# Tuning an antibody against a ferredoxin

The target is a ferredoxin from Planctomycetota.

Target sequence: MSKFTHHIFVCNKCKPPKHLRDGKHDSAKLRAALKKEIKRLGLKAQVRANDSGCLDQCDDGQVVVIYPQAIWYGGVTEGDAERIIHETILAGKVLEDLQIPSERLGCGKVTKKMESESSSAPSPSS

Starting antibody Fv, numbered sequentially along each chain: VH: EVQLVQSGAEVKKPGSSVKVSCKASGYTFTRYYMHWVRQAPGQGLEWIGYIDPKSGSTKYAQKFQGRVTLTSDKSTSTAYMELSSLRSEDTAVYYCARDYYSAGWLDVWGQGTTVTVSS VL: DIQMTQSPSSLSASVGDRVTITCRASEHINFTVSWYQQKPGKVPKLLIYNMNNLEEGVPSRFSGSGSGTDFTLTISSLQPEDVATYYCQHWKGYTITFGQGTRLEIK

Computed backbone of the complex, before any changes:
């Protein structure tokens, strides 16, 4: 059994997407916004937000993961914090606009050619 | 002071419709979902659904899908519940209650509106 | 659909007694359980939100706990003004489910 029903990890090595790299968005602000909302709603016994190191998902930064649910969010900024806490943590909804598709995670990331799907990349010449 | 003030009691015939209003004051109307809950005489609480006044988005309990319509008016900070095809078992006190942006608990309740359905 | 079943349906207790009301979920749920008090002739009032958080202005003799399928509202020392029906409530998937209620009376 997990100590927390939801453990949120914020990658502190990822940068936001290029269009949000305006100096206003960083992982520390994102984590602080998550912690502020967790505290405001009285969730500290069940929900935790911590820094992580690199999660090997930098192309999708800023990255937030939630365990044990195994939810992987990308392109996250501090402006998403309230929505993540209220909709995902409290209401149980995975936010599709933030969700990193499984083909961009782990075993799907560099092995897309092993799966038959509509979005196929050409064979690299490498 | 936060208040939810509902419209007055209604007596209706079977097959008709009722529309109950809930006027909010003392807070930012669009920051809270408005839920509707009813209580038949001697019975427990039964959730009907909610509206998000900011977007107009709604969710209804399965039992009421197709018979209930929730609306709101941002300019008057008023939420509305309309229930159609009324039956005697719809006789109840109907409450509005607010929920800070899908937090999932109802911190302020209206005074209730008695709807009586009788032939 | 998650069902919330309260027990007991009613109980009678003396002033000063420790009172426990249980709400059982039909499957494992998270902590998003809240408790309401409805005194006779009054509207429901929020007591506890998210399992164990006391709403502002609620006496400290009220507390909430639980995990998995079993959730509990406790009144540590029953007072005459606590005569009411108590409801548990679950929130998930933008849906509220209420327990059927527990009527509490003074002996």
């Amino acid at each position: 059994m997990s100590k927390f029903t939801h453990h949120i990890f914020v990658c502190n090595k990822c940068k936001p997407p290029k269009h949000l790299r305006d100096g206003k968005h960083d992982s520390a602000k994102l984590r602080a916004a998550l912690k502020k909302e967790i505290k405001r709603l009285g969730l500290k016994a069940q929900v935790r937000a911590n820094d992580s190191g690199c999660l090997d998902q930098c192309d999708d930064g800023q990255v937030v993961v939630i365990y044990p649910q195994a939810i992987w969010y990308g392109g996250v900024t501090e402006g998403d914090a309230e929505r993540i806490i209220h909709e995902t943590i409290l209401a149980g909804k995975v936010l599709e606009d933030l969700q990193i598709p499984s083909e961009r995670l782990g075993c799907g990331k560099v092995t897309k050619k092993m799966e038959s799907e509509s979005s196929s990349a050409p064979s690299p010449s490498s | 002071e936060v208040q939810l003030v509902q419209s007055g009691a209604e007596v209706k015939k079977p097959g008709s419709s009722v529309k109950v209003s809930c006027k909010a004051s003392g807070y930012t109307f669009t920051r809270y979902y408005m839920h509707w809950v009813r209580q038949a005489p001697g019975q427990g609480l039964e959730w009907i659904g909610y509206i998000d006044p900011k977007s107009g988005s709604t969710k209804y309990a399965q039992k009421f899908q197709g018979r209930v319509t929730l609306t709101s008016d941002k300019s008057t900070s008023t939420a509305y519940m309309e229930l159609s095809s009324l039956r005697s078992e719809d006789t109840a006190v109907y409450y509005c209650a607010r929920d800070y942006y899908s937090a999932g608990w109802l911190d302020v309740w209206g005074q209730g509106t008695t709807v009586t359905v009788s032939s | 659909d998650i069902q919330m079943t309260q027990s007991p349906s009613s109980l009678s207790a003396s002033v000063g007694d420790r009172v426990t009301i249980t709400c059982r979920a039909s499957e494992h749920i998270n902590f998003t359980v809240s408790w309401y008090q409805q005194k006779p002739g009054k509207v429901p009032k929020l007591l506890i939100y998210n399992m164990n958080n006391l709403e502002e202005g609620v006496p400290s003799r009220f507390s909430g706990s639980g995990s998995g399928t079993d959730f509990t509202l406790t009144i540590s020392s029953l007072q005459p003004e606590d005569v009411a029906t108590y409801y548990c409530q679950h929130w998930k998937g933008y849906t509220i489910t209420f327990g059927q209620g527990t009527r509490l009376e003074i002996k």

All structures and outcomes here are computational predictions, assessed at the binding interface rather than measured.

## 1. Light-chain Y94N

Is Y94N expected to be tolerated without loss of affinity?

Prediction: No, much affinity is lost. In CDR-L3, Tyr94 hydrogen-bonds to target Glu87 and rests against Glu87, Ala91 and Lys93. The mutant has no reliable binding pose. Asparagine can hydrogen-bond too, but probably lacks the ring's reach and surface.

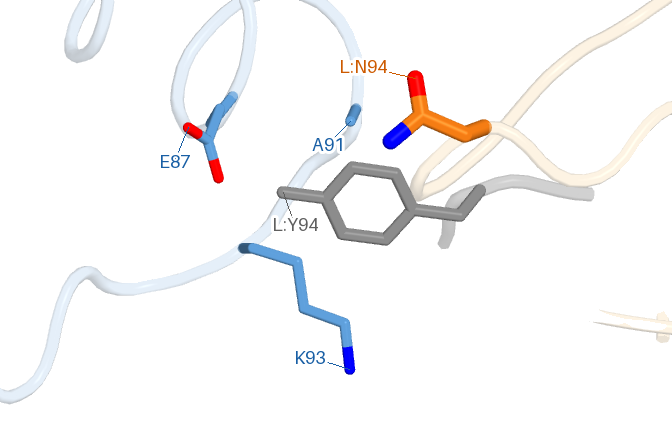
Light-chain Y94N overlaid on the parent pose, with the old side chain gray, the new one orange, and target Glu87, Ala91 and Lys93 blue. The close-ups each come from a single predicted structure, whose polar contacts are dashed; some don't hold up in repeat predictions, and the text doesn't count them.

## 2. Light-chain F31T

Is F31T harmful or helpful?

Prediction: Very harmful, apparently. Phe31 in CDR-L1 sits among target Thr5, Leu43, Gln46, Val47 and Leu90, a largely hydrophobic patch. Threonine yields no convincing complex, likely because it is too small and polar to fill that space.

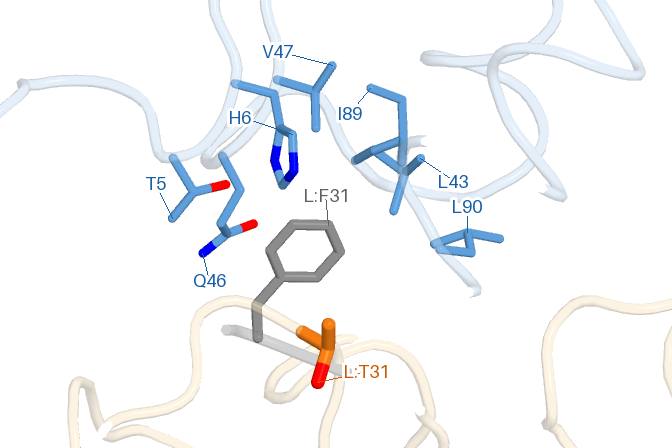
Light-chain F31T overlaid on the parent pose, near target Thr5, Leu43, Val47 and Leu90.

## 3. Light-chain W91I

Is the W91I mutant better, worse or tied?

Prediction: Far worse. Trp91 in CDR-L3 covers target Leu90 and Ala91 at the end of a helix. With isoleucine, the antibody cannot be placed confidently, suggesting that hydrophobicity alone does not replace a broad, flat ring.

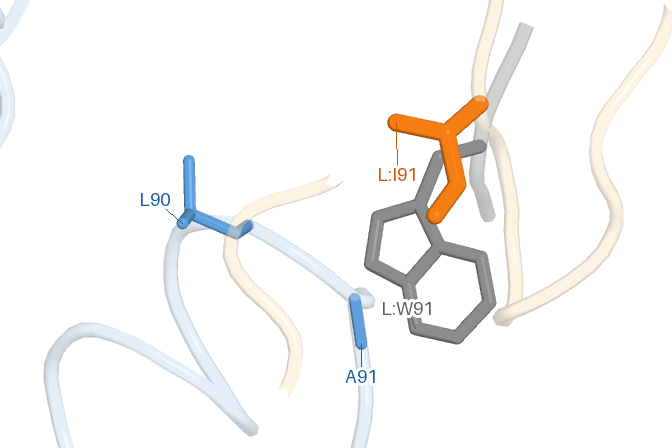
Light-chain W91I beside target Leu90 and Ala91.

## 4. Heavy-chain Y100M/Y101F

Is modelled affinity preserved with Y100M/Y101F?

Prediction: No, it drops sharply. In CDR-H3, Tyr100 leans on target Arg40 and His86 and hydrogen-bonds to Glu82. Tyr101 lies along target Glu82, Arg83, His86 and Glu87, bonding to Glu87 and, through backbone, to His86. The mutant's pose is uncertain. Losing both hydroxyls beside acidic residues is a plausible cause, though neither substitution is isolated.

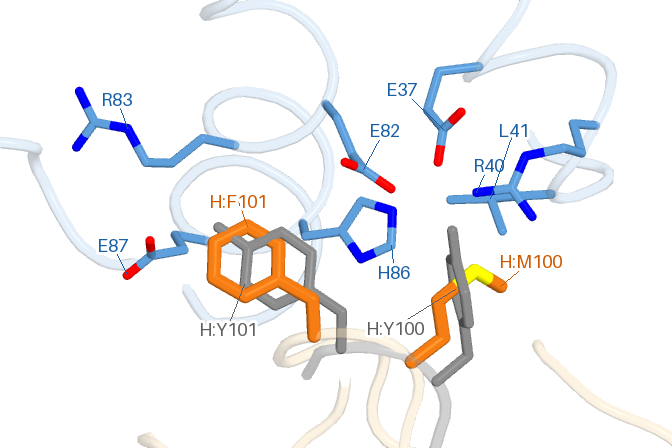
Heavy-chain Y100M/Y101F near target Arg40, Glu82, His86 and Glu87.

## 5. Light-chain N53V

Does N53V hurt or help?

Prediction: It appears to hurt badly. Asn53 in CDR-L2 touches target Gly42 and hydrogen-bonds to that loop residue's backbone. Valine's branched, nonpolar side chain cannot make this bond, which may help explain why no dependable pose emerges.

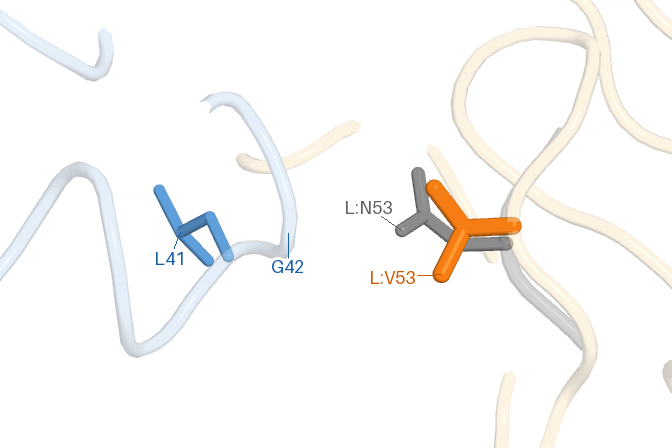
Light-chain N53V beside target Leu41 and Gly42.

## 6. Light-chain N52I/G93N

How does N52I/G93N rank: better, worse or tied?

Prediction: Better. In CDR-L2, Asn52 grazes target Gln46, while Ile52 grazes Ala45 as well. In CDR-L3, Asn93 keeps Gly93's backbone-to-backbone hydrogen bond with target Ala91, though light-chain Tyr94 stops packing against target Glu87. These small shifts do not explain the gain or assign it to either substitution. Both enter the parent sequence.

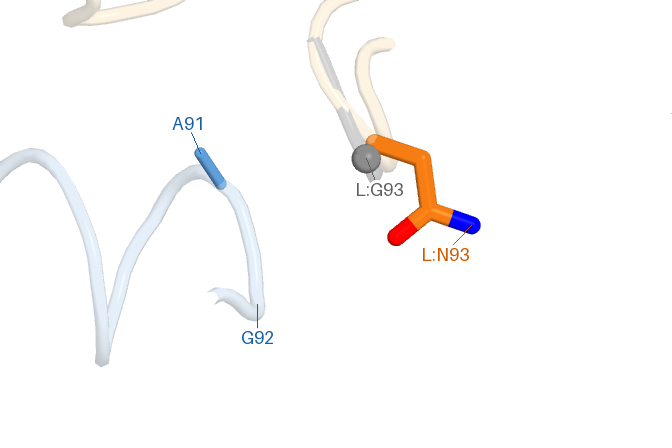
Light-chain G93N beside target Ala91 and Gly92.

## 7. Heavy-chain Y101D with light-chain I52L

Is Y101D/I52L tolerated without loss of computed affinity?

Prediction: No, the loss is large. The mutant has no trustworthy pose. Ile52 only brushes the target, so suspicion falls on Asp101, which removes a well-packed ring and brings negative charge toward target Glu82 and Glu87.

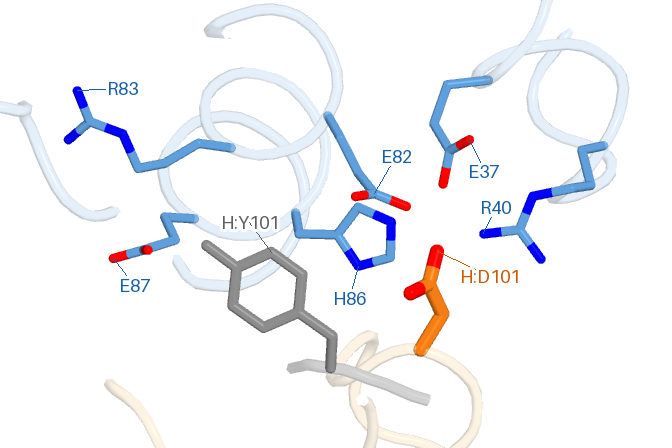
Heavy-chain Y101D overlaid on the parent pose, near target Glu82, Arg83, His86 and Glu87.

## 8. Heavy-chain S102E with light-chain F31Y

Is S102E/F31Y harmful or helpful?

Prediction: Strongly harmful, it seems. Ser102 in CDR-H3 lightly touches target His86, Leu90 and Ala91, where glutamate adds bulk and charge. Tyr31 brings a hydroxyl to Phe31's hydrophobic patch. Either could put a polar group in unsuitable surroundings, and no clear pose is available to distinguish them.

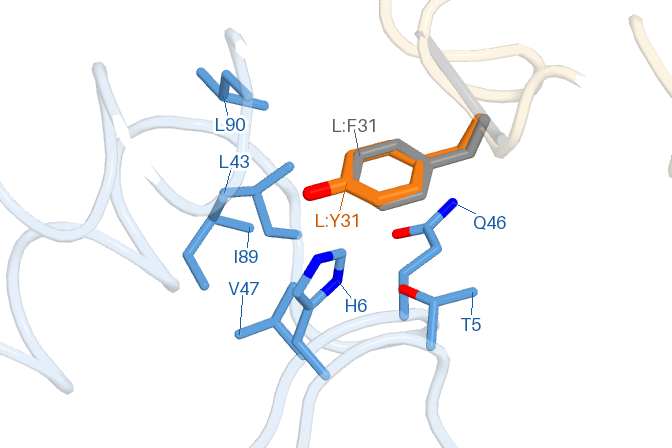
Light-chain F31Y overlaid on the parent pose, near target Thr5, Leu43, Val47 and Leu90.

## 9. Heavy-chain S102A with light-chain N30F

Is the S102A/N30F mutant better, worse or tied?

Prediction: Better. Ala102 keeps serine's light contacts with target His86, Leu90 and Ala91. In CDR-L1, Asn30 only skims target Thr5 and His6 in the parent, whereas Phe30 packs against both. The added ring is the likelier contributor, although it is not tested alone. The parent sequence takes both substitutions.

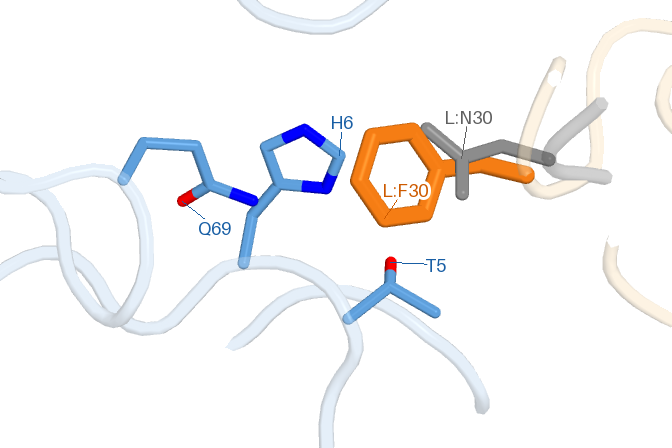
Light-chain N30F beside target Thr5, His6 and Gln69.

## 10. Heavy-chain Y100D with light-chain N53L

Does Y100D/N53L maintain modelled affinity?

Prediction: No, affinity is lost. Asp100 gains a salt bridge with target Arg40 and a backbone hydrogen bond with His86. However, it gives up tyrosine's packing and replaces the bond to target Glu82 with a like-charge encounter. Leu53 still touches target Gly42 but loses the hydrogen bond. Together, these costs seem to outweigh the salt bridge.

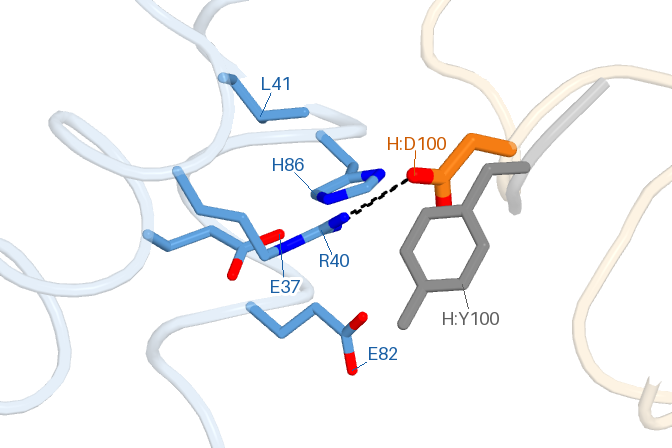
Heavy-chain Y100D near target Arg40, Glu82 and His86.

## 11. Heavy-chain Y100S/A103F

Does Y100S/A103F hurt or help?

Prediction: It hurts greatly, apparently. Serine removes the ring that spans target Arg40 and His86. Phenylalanine adds one farther along CDR-H3, where Ala103 just reaches target His86 and Leu90. No credible pose results, perhaps because of a gap at one site, crowding at the other, or both.

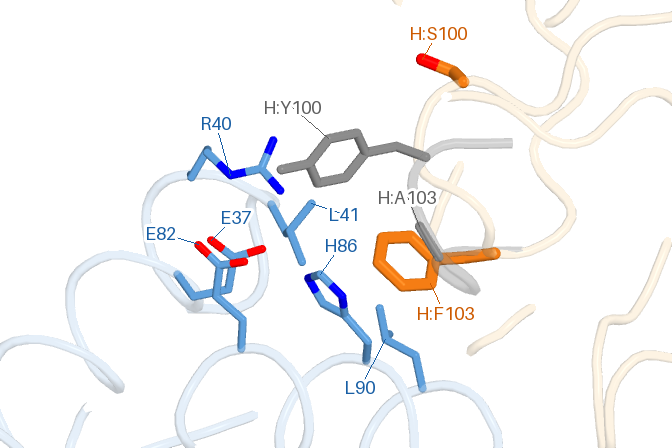
Heavy-chain Y100S/A103F near target Arg40, Glu82, His86 and Leu90.

## 12. Light-chain N53L/W91L

How does N53L/W91L rank: better, worse or tied?

Prediction: Much worse. Leucine can neither reproduce Asn53's hydrogen bond to target Gly42 nor match Trp91's broad face over target Leu90 and Ala91. The complex is not modelled with confidence, echoing the single aliphatic substitutions at both positions.

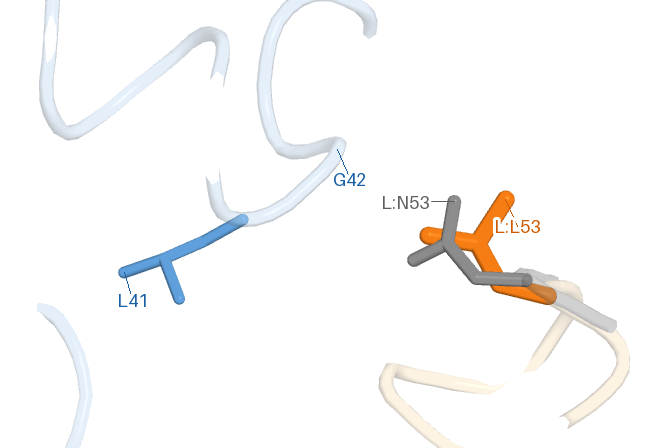
Light-chain N53L beside target Leu41 and Gly42.

## 13. Heavy-chain Y101S with light-chain Y94R

Is Y101S/Y94R expected to be tolerated without loss of affinity?

Prediction: No, affinity falls steeply. Both tyrosines hydrogen-bond to target Glu87, and without them no reliable pose appears. Serine is probably too short to take over. Arginine could pair with Glu87, but might also be repelled by target Lys93.

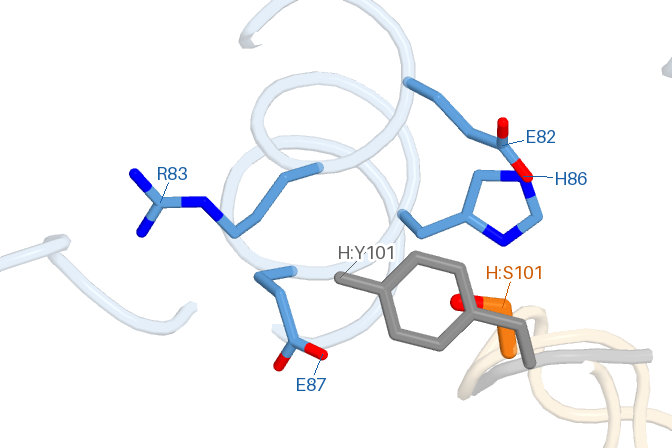
Heavy-chain Y101S near target Glu82, Arg83, His86 and Glu87.

## 14. Heavy-chain D99M

Is D99M harmful or helpful?

Prediction: Helpful, apparently. Neither Asp99 nor Met99 makes a lasting target contact, but their CDR-H3 neighbors change. Ala102 and Ala103 gain backbone hydrogen bonds to target His86, and Ala102 now packs against it, while Tyr101 loses its own backbone bond there. The benefit therefore looks indirect, perhaps from the loop settling differently against the helix. Met99 joins the parent sequence.

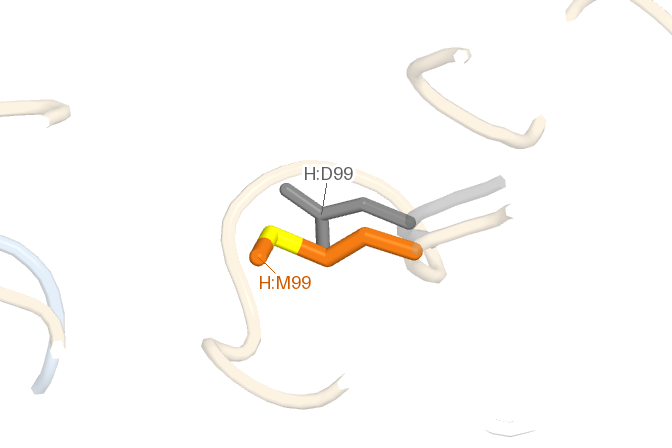
Heavy-chain D99M, with no target residue close enough to show.

## 15. Light-chain I52V/N53E

Is the I52V/N53E mutant better, worse or tied?

Prediction: Worse. Val52 loses a faint contact with target Ala45. Glu53 still touches target Gly42, but a carboxylate cannot donate a hydrogen bond to a backbone carbonyl, and Asn53's bond disappears. Heavy-chain Tyr100 gains packing on target Leu41, and light-chain Asn50 bonds to Leu41's backbone, seemingly without compensating.

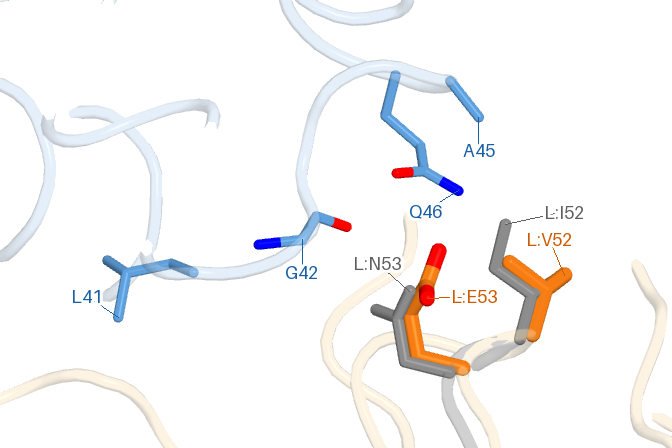
Light-chain I52V/N53E near target Leu41, Gly42, Ala45 and Gln46.

## 16. Heavy-chain K54E with light-chain T95R

Is computed affinity preserved with K54E/T95R?

Prediction: No, it drops substantially. Neither position 54 in CDR-H2 nor position 95 in CDR-L3 steadily contacts the target, before or after. Both substitutions alter charge, but the only contact lost is heavy-chain Tyr101's packing against target Arg83, which hardly explains so large a decline.

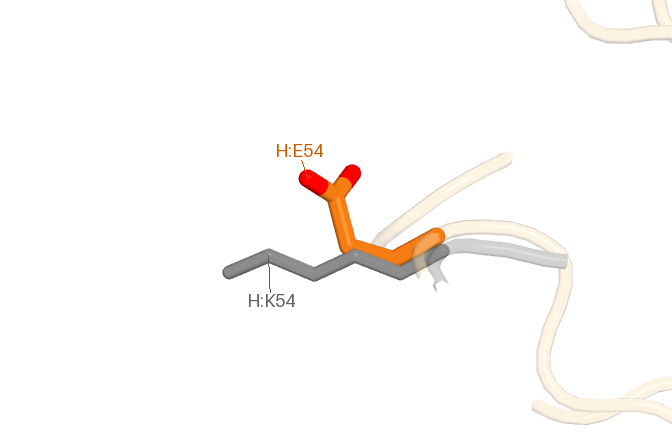
Heavy-chain K54E, with no target residue near enough to draw.

## 17. Light-chain T32V

Does T32V hurt or help?

Prediction: Neither, apparently. Thr32 and Val32 in CDR-L1 have similar shapes and both rest on target Leu90, so the hydroxyl seems dispensable. Light-chain Asn50 gains a hydrogen bond to the backbone of target Leu41 without a clear benefit. The parent sequence keeps threonine.

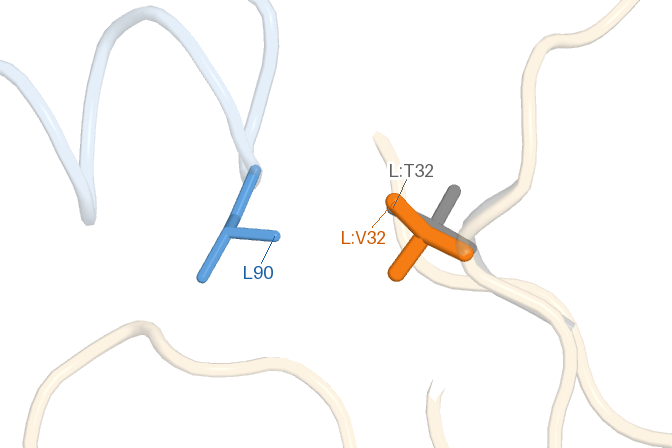
Light-chain T32V beside target Leu90.

## What this target wants

The best design combines heavy-chain D99M/S102A with light-chain N30F/N52I/G93N. It is predicted to be far better than the starting antibody, with moderate confidence in the modelled interface.

Final sequence: VH: EVQLVQSGAEVKKPGSSVKVSCKASGYTFTRYYMHWVRQAPGQGLEWIGYIDPKSGSTKYAQKFQGRVTLTSDKSTSTAYMELSSLRSEDTAVYYCARMYYAAGWLDVWGQGTTVTVSS VL: DIQMTQSPSSLSASVGDRVTITCRASEHIFFTVSWYQQKPGKVPKLLIYNMINLEEGVPSRFSGSGSGTDFTLTISSLQPEDVATYYCQHWKNYTITFGQGTRLEIK

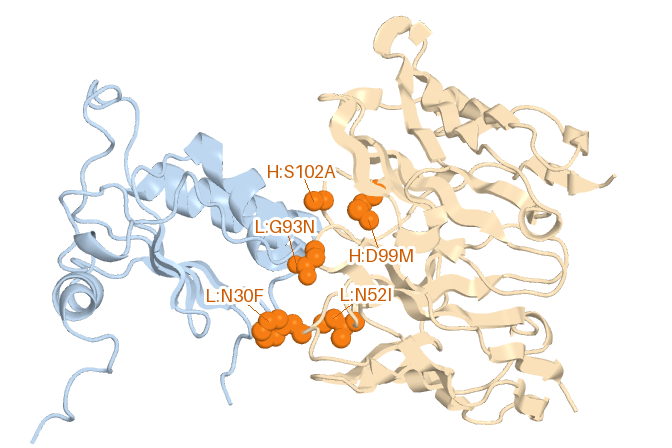
The final complex, with the target pale blue, the antibody pale orange, and side chains that differ from the start as orange spheres.

The predictions favor aromatic rings on the target's hydrophobic surface: light-chain Phe31 among Leu43, Val47 and Leu90, and light-chain Trp91 against Ala91. Light-chain Phe30, introduced in a pair, extends this coverage over target Thr5 and His6. Threonine and valine serve about equally at light-chain position 32.

Along the target helix from Glu82 to Glu87, they favor tyrosines, which combine packing with hydrogen bonding: heavy-chain Tyr100 for Glu82, and heavy-chain Tyr101 and light-chain Tyr94 for Glu87. Heavy-chain Arg31 adds a salt bridge to target Glu82, though it is never varied.

Backbone hydrogen bonds complete the modelled interface. Light-chain Asn53 engages target Gly42, and light-chain position 93 engages target Ala91. Small alanines at heavy-chain positions 102 and 103 bond to target His86 once Met99 replaces Asp99.

The predictions argue against shrinking the contacting rings or replacing light-chain Asn53. Paired substitutions give less certain warnings against acidic residues near target Glu82 and Glu87, bulk at heavy-chain positions 102 and 103, and assuming that charge changes outside the contact surface are harmless.